Designing a minibinder against a Nocardiopsaceae phosphohistidine phosphatase

Target sequence: MTKRLIVLRHAQAEPLIDGSDHERALTPEGRDQARAAGATLASAGALPDHVVCSTALRARQTLESAVEAAGRIPDPDYERDLYGADVSAALEVVSRTDPDVETLLIVGHNPTMAQLVAAFMPDEPLDSFPTAGLAVIDLEVEWLYAAPGTGAVRLLT

Starting binder sequence: SAIELVKKEAAHAISLIEKIMEKFKGKSPSQQEILAEAIPAVIRRAPRRAEIERRRLASGESSSKKN

Computed backbone of the complex, before any changes:
């Protein structure tokens, strides 16, 4: 049984002016990017049956706009560990996914989202993973053992 | 027994790590750095997998009932 991991980098956010980085919101352009990502998920037939999203506002808003465009996406689990995660922490989040989940969407931040996608591309370099970047990883293993090289990447953006 | 389950899952994790390392052999320094960050996580998964399996077996489920 092949599991599918979808990786989404949050869309363009406003710069930090004062207050908290965690509460930086999407720009209007960022909302358009997120809607386009949602439309891409729907047209690719890659709608998730589970979502784990960073607690950061820009990640939450990215997901919200993507849901508006894509339609049937389940309510997310919000995961603080995706805010500021390195690749190991992101894989740990993936590893905890319920075995009954077939398609997991994670929404997070660079550099970690780019590094995670690149970890599944040993034969070719990842050139870039932009804001609202979207990749599908067809895993060759159960969620618990998700690790570098254990899947095949399809970049959707 | 619990020890045998851990040994089984450890062997599986080692085999997986060897396959991963072979895929990254001779790859760029940045790819190998990503690998180095992720390998410890794979090592930690064998005890967790063994515990999940132990709890499943303790629940009285027979293997013939699984699809």
């Amino acid at each position: 049984m092949t599991k599918r991991l979808i990786v989404l980098r949050h869309a363009q956010a406003e710069p930090l002016i004062d207050g908290s980085d965690h509460e930086r919101a999407l720009t209007p352009e960022g909302r358009d990017q997120a809607r386009a990502a949602g439309a891409t998920l729907a047209s690719a037939g890659a709608l998730p049956d589970h979502v784990v999203c960073s607690t950061a506002l820009r990640a939450r808003q990215t997901l919200e706009s993507a849901v508006e465009a894509a339609g049937r996406i389940p309510d997310p689990d919000y995961e603080r560990d995706l805010y500021g995660a390195d690749v190991s922490a992101a894989l740990e989040v993936v590893s905890r996914t319920d075995p009954d989940v077939e398609t997991l969407l994670i929404v997070g931040h660079n550099p970690t989202m780019a590094q995670l996608v690149a970890a599944f591309m040993p034969d070719e370099p990842l050139d870039s993973f932009p804001t609202a970047g979207l990749a599908v990883i067809d895993l060759e293993v159960e969620w618990l053992y998700a690790a570098p090289g254990t899947g095949a990447v399809r970049l959707l953006t | 027994s619990a020890i045998e389950l851990v040994k089984k899952e450890a062997a599986h994790a080692i085999s997986l790590i060897e396959k991963i390392m072979e895929k990254f052999k001779g790859k760029s320094p940045s790819q190998q750095e990503i690998l180095a960050e992720a390998i410890p996580a794979v090592i930690r998964r064998a005890p967790r997998r063994a515990e999940i399996e132990r709890r499943r077996l303790a629940s009285g489920e027979s293997s013939s009932k699984k699809n």

The site combined helical target residues, including E92 and A119, with loops carrying P122, D123 and the stretch from E140 to T150. The binder met it with two helices and their connecting loop. Below, residues numbered up to 67 belong to the binder and all higher numbers to the target. Structures and outcomes alike came from computer models and were never measured. Each design was built on, and compared with, the best so far, called the baseline.

1. Q31K replaced a helix 2 glutamine that hydrogen-bonded to the target backbone at M121 and P122. The calculation strongly disfavored it, and the starting design remained the baseline. The variant could not be placed reliably. A compact, neutral amide probably suited these backbone groups better than a longer, charged side chain.

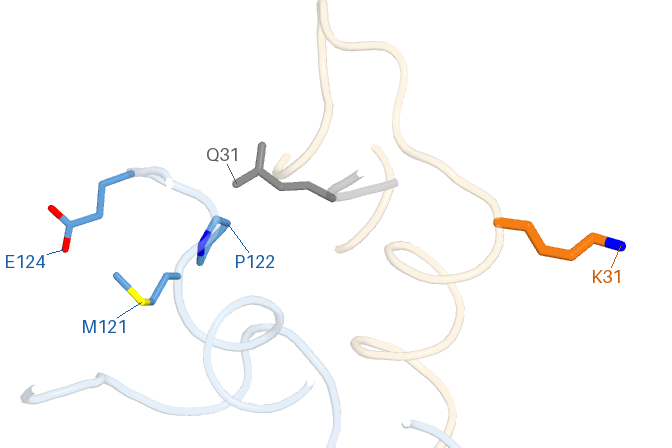
Q31K overlaid on the earlier pose near target M121, P122 and E124, with the old side chain gray, the new one orange and target residues blue. These views use one predicted model apiece and draw its polar contacts as dashes; the text counts only contacts that most of the models share.

2. F24Y+L35K changed a helix 1 ring resting on target A119, P122 and P148, and a helix 2 leucine without lasting target contact. The pair was predicted to be harmful and was dropped. No dependable pose emerged, and the effects of the two mutations could not be separated here.

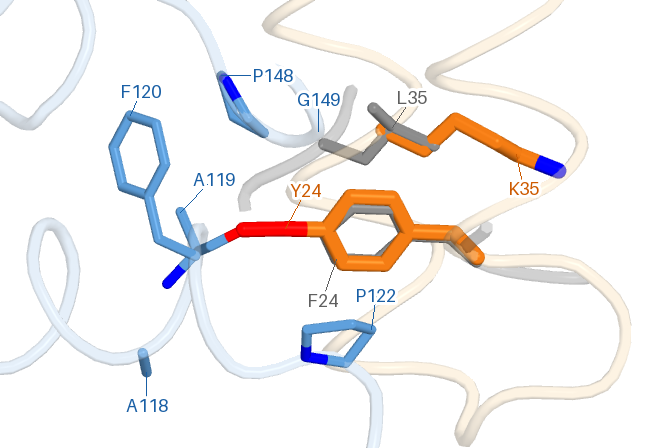
F24Y+L35K near target A119, P122 and P148.

3. F24Y alone added a hydroxyl to the ring lying against A119, P122 and P148. It was inferior by the score and was discarded. Its placement was uncertain, but a polar tip plausibly fitted poorly among alanine and proline side chains.

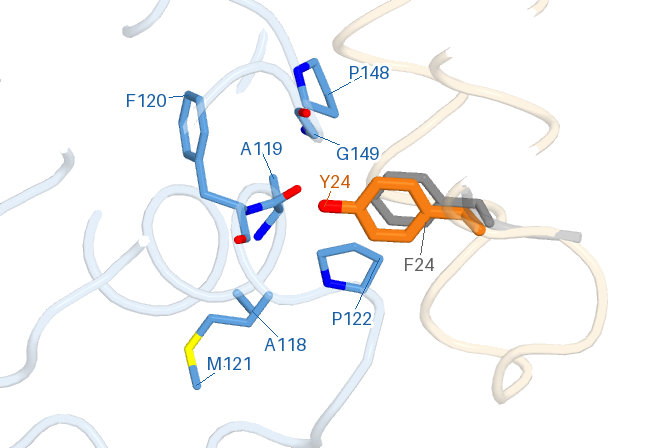
F24Y overlaid on the earlier pose, with target A119, P122 and P148.

4. R45N shortened a helix 2 arginine that formed a salt bridge with target E92, hydrogen-bonded to the L144 backbone and lay against L144 and Y145. The mutation was expected to reduce affinity and was not kept. The model gave no trustworthy pose. In this background, the arginine's reach or charge may have mattered.

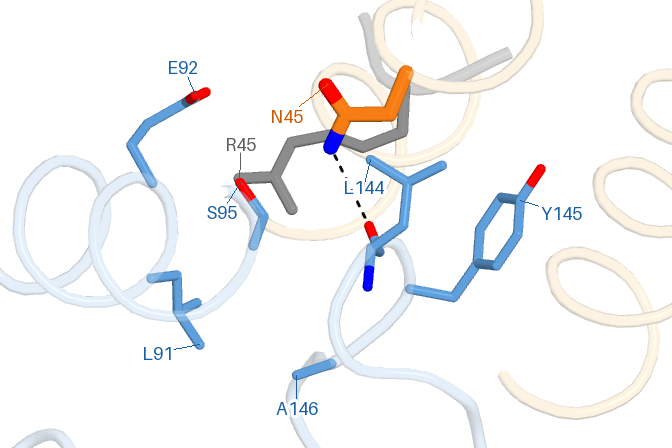
R45N beside target E92, L144 and Y145.

5. F24Y+Q31K altered both the ring against A119, P122 and P148 and the amide bonded to the M121 and P122 backbone. The combination was predicted to be very harmful and was rejected. Its binding mode was unresolved, and the outcome agreed with those of the single mutations.

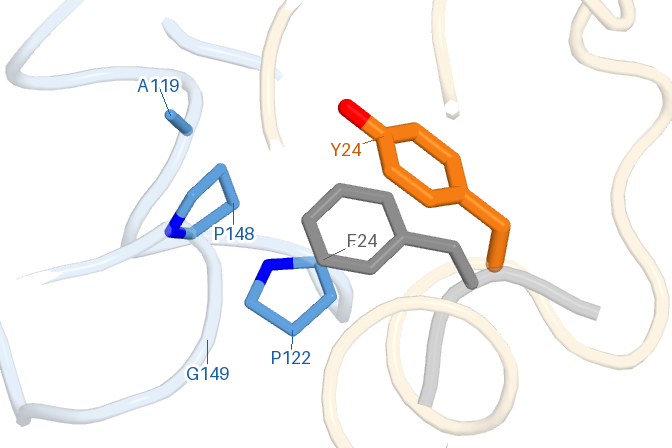
F24Y overlaid on the earlier pose, with target A119, P122, P148 and G149.

6. K23Q neutralized a helix 1 lysine that paired with target E140, hydrogen-bonded to the G149 backbone and touched P122 and G149. The calculation disfavored it, so the lysine stayed. No clear pose was found, though losing the charge opposite E140 was a likely cause.

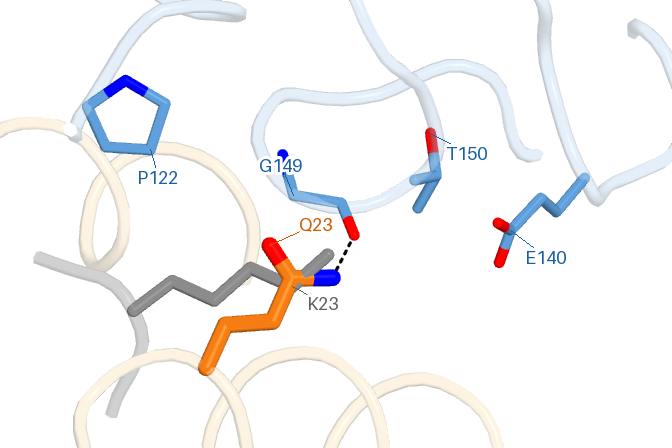
K23Q near target P122, E140 and G149.

7. K27R exchanged a loop lysine that leaned on target P122, hydrogen-bonded to its backbone and formed a salt bridge with D123. This design was inferior by the score and was set aside. Its geometry was uncertain. Since the charge was preserved, the broader tip of arginine may have been the difficulty.

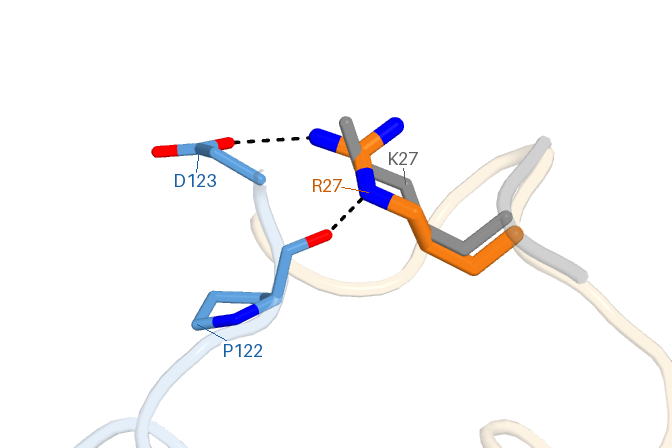
K27R beside target P122 and D123.

8. R45L put a nonpolar side chain in place of the arginine that engaged E92, L144 and Y145. It was expected to reduce affinity sharply and was abandoned. No reliable pose resulted. Leucine can form neither a salt bridge nor a side-chain hydrogen bond, which might explain why it fared more poorly than asparagine.

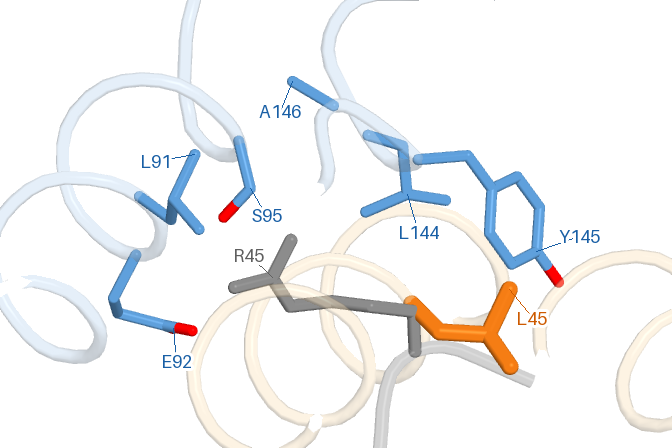
R45L overlaid on the earlier pose, with target E92, L144 and Y145.

9. L35A+I52L changed two helix 2 residues, neither in regular contact with the target. The calculation favored the pair, which became the baseline. A35 still had no stable contact, L52 only grazed target L144, and binder R48 lost its hydrogen bond to S95. These contacts did not explain the gain, and neither mutation could be credited alone.

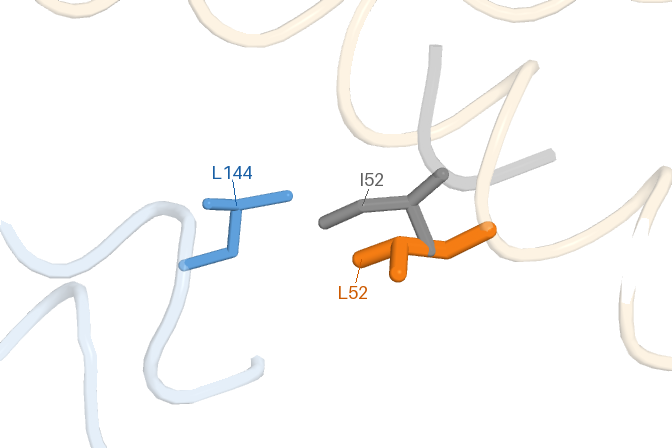
I52L near target L144.

10. K27Q+R49T removed two positive charges. K27 had touched P122 and paired with D123, while R49, in helix 2, had paired with target E142 and lain against it, L144 and Y145. The design was far inferior by the score and was not retained. It lacked a credible pose. Lost charge pairing or lost packing at either position could have been responsible.

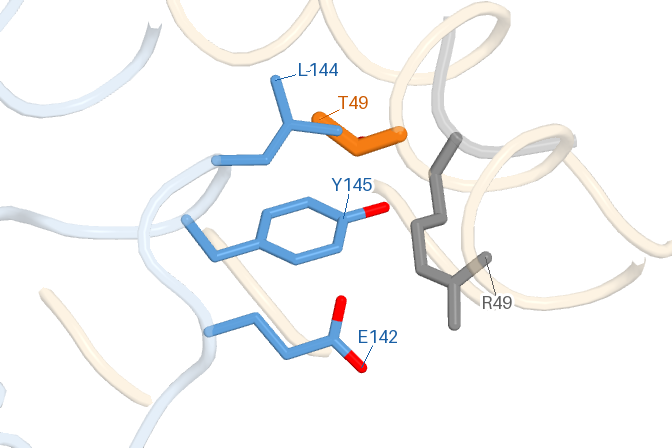
R49T overlaid on the earlier pose, with target E142, L144 and Y145.

11. E9P+E37A replaced a helix 1 glutamate hydrogen-bonded to target Y145 and a helix 2 glutamate that brushed S88. The pair was predicted to be harmful, leaving the baseline unchanged. The binder shifted: P9 made no persistent contact, and A37 only skimmed V87 and S88. Binder H12 and L16 left Y145, I20 moved from T150 to A147 and P148, and Q31 gained a bond to the M121 backbone. Proline may have distorted helix 1 and loosened its hold on Y145, although it was not tested alone.

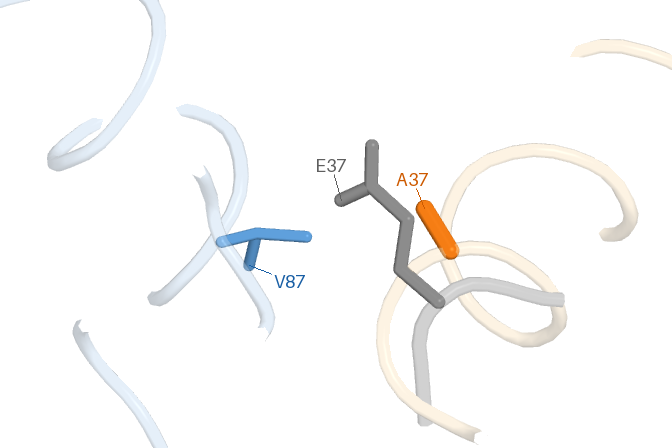
E37A near target V87, with the old binder overlaid on the new pose.

12. H12Y enlarged a helix 1 ring that rested on Y145. It was expected to enhance affinity and was carried forward. Y12 kept that contact, and binder V42 now also reached Y145. The larger aromatic surface probably helped enclose the target's tyrosine between the two helices.

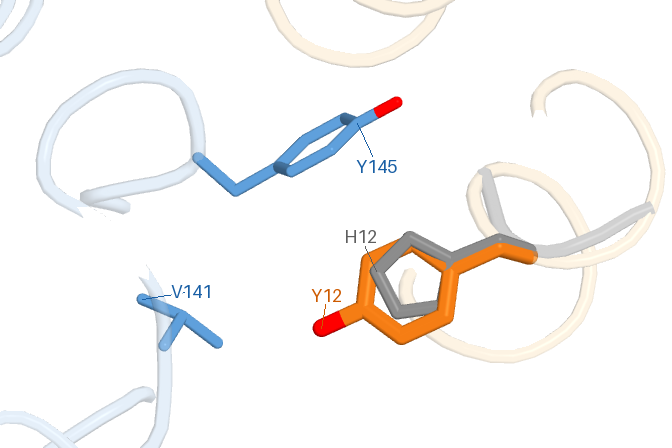
H12Y beside target V141 and Y145.

13. K23Q, on the updated baseline, again replaced the lysine that paired with E140 and both touched and hydrogen-bonded to G149. The calculation strongly disfavored it, and K23 was retained. Q23 preserved both G149 contacts but lost the salt bridge. Binder K19 paired with E140 instead and L16 reached T150, yet these apparently could not make up for the missing charge at position 23.

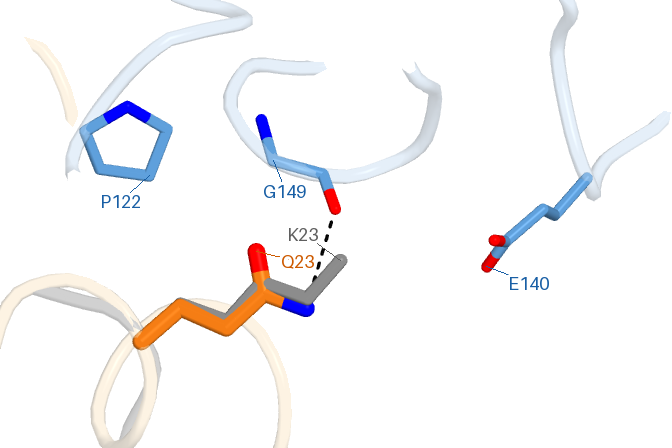
K23Q with target P122, E140 and G149.

14. R45N+E61L changed the arginine, then paired with E92, bonded to the L144 and A146 backbone and lying against L144 and Y145, along with a loop glutamate that had no regular target contact. The design was superior by the score and became the baseline. N45 kept the backbone bond and packing at L144, while L61 formed no lasting contact. Binder L16 gained T150, and R49 lost its salt bridge to E142. The contacts did not explain the reversal from design 4, which could have reflected E61L or the mutations adopted in between.

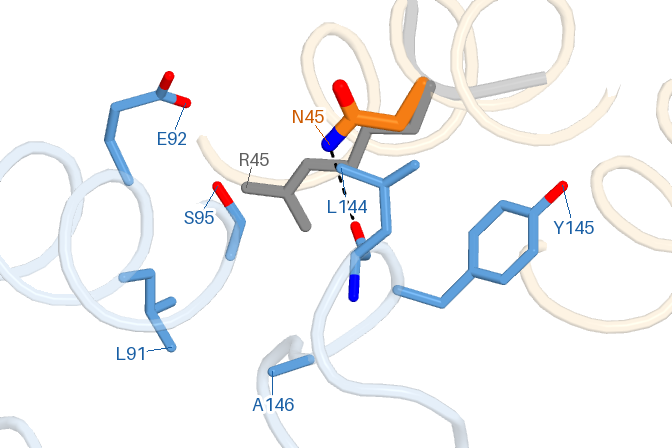
R45N with target E92, L144, Y145 and A146.

15. F24Y+Q31K was applied to this baseline, where F24 lay on P122, P148 and G149, and Q31 bonded to the P122 backbone. The pair was expected to reduce affinity greatly and was discarded. Once more the pose was undetermined, and the new background had not rescued the combination.

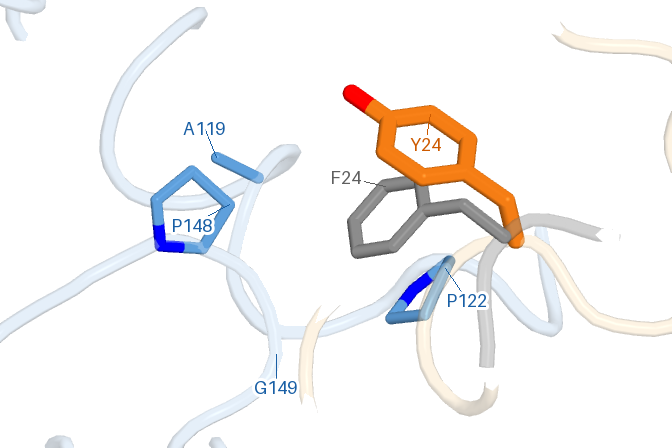
F24Y overlaid on the earlier pose, among target A119, P122, P148 and G149.

16. F24Y alone modified the same ring against P122, P148 and G149. It was far inferior by the score, so phenylalanine stayed. Y24 preserved the packing and added hydrogen bonds to the A119 and G149 backbone. Burying a hydroxyl means stripping away its water, and the new bonds perhaps failed to repay that cost.

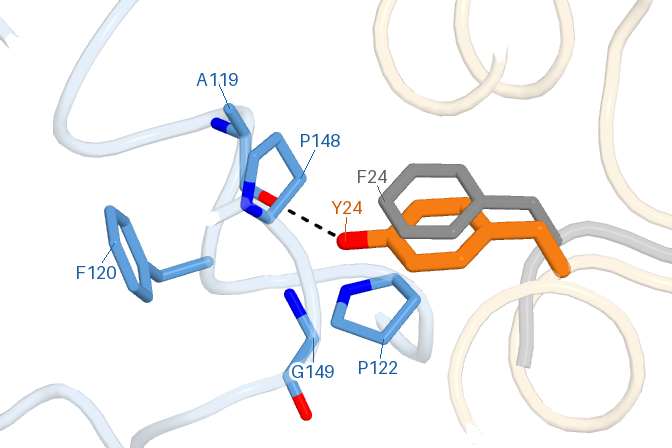
F24Y among target A119, P122, P148 and G149.

17. K23Q+Q31K replaced the lysine engaging E140 and G149 and the glutamine bonded to the P122 backbone. The pair was predicted to be very harmful and was not adopted. Q23 held G149 but lost E140, while K31 touched P122 and bonded to the backbone of A118 and M121. Binder R44 gained a salt bridge with E92, and K27 lost its packing on P122. Each mutation had been disfavored alone, so both probably contributed.

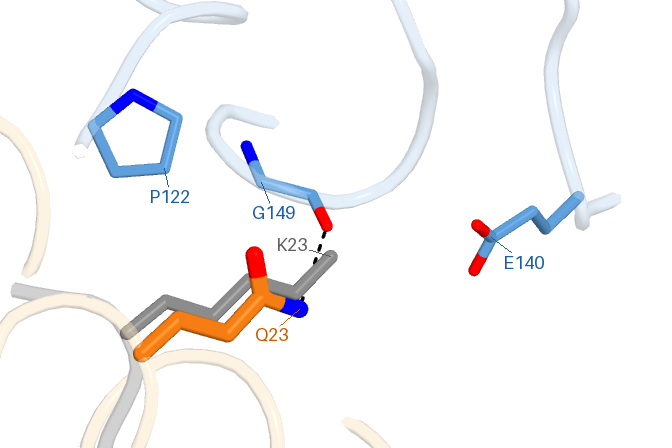
K23Q near target P122, E140 and G149.

The best overall was design 14, carrying H12Y+L35A+R45N+I52L+E61L. It was far superior to the start by the score, and its interface was modelled with confidence.

Final binder sequence: SAIELVKKEAAYAISLIEKIMEKFKGKSPSQQEIAAEAIPAVIRNAPRRAELERRRLASGLSSSKKN

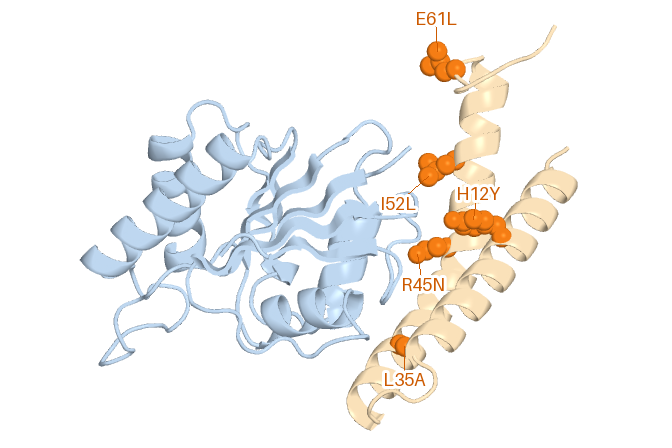
The whole final complex, with the target pale blue, the binder pale orange and side chains that differ from the start as orange spheres.

For this target, the predictions favored covering Y145 with an aromatic side chain at binder position 12, tyrosine over histidine, supported by L16 and a hydrogen bond from E9. Nonpolar F24, I34 and A38 covered target P148, and I20 lay on T150. The calculations preferred lysine at 23 opposite E140, lysine at 27 opposite D123, and glutamine at 31 against the P122 backbone. Near L144, the best design used a hydrogen-bonding residue at 45, with R48 pairing with E92 and R49 lying on L144 and Y145. Asparagine at 45 was favored only in the company of other mutations.

The predictions argued against tyrosine at 24, glutamine at 23, arginine at 27, lysine at 31 and leucine at 45. E9P+E37A and K27Q+R49T were also disfavored, though tested only as pairs. Extra hydrogen bonds or a replacement salt bridge did not by themselves improve predicted affinity.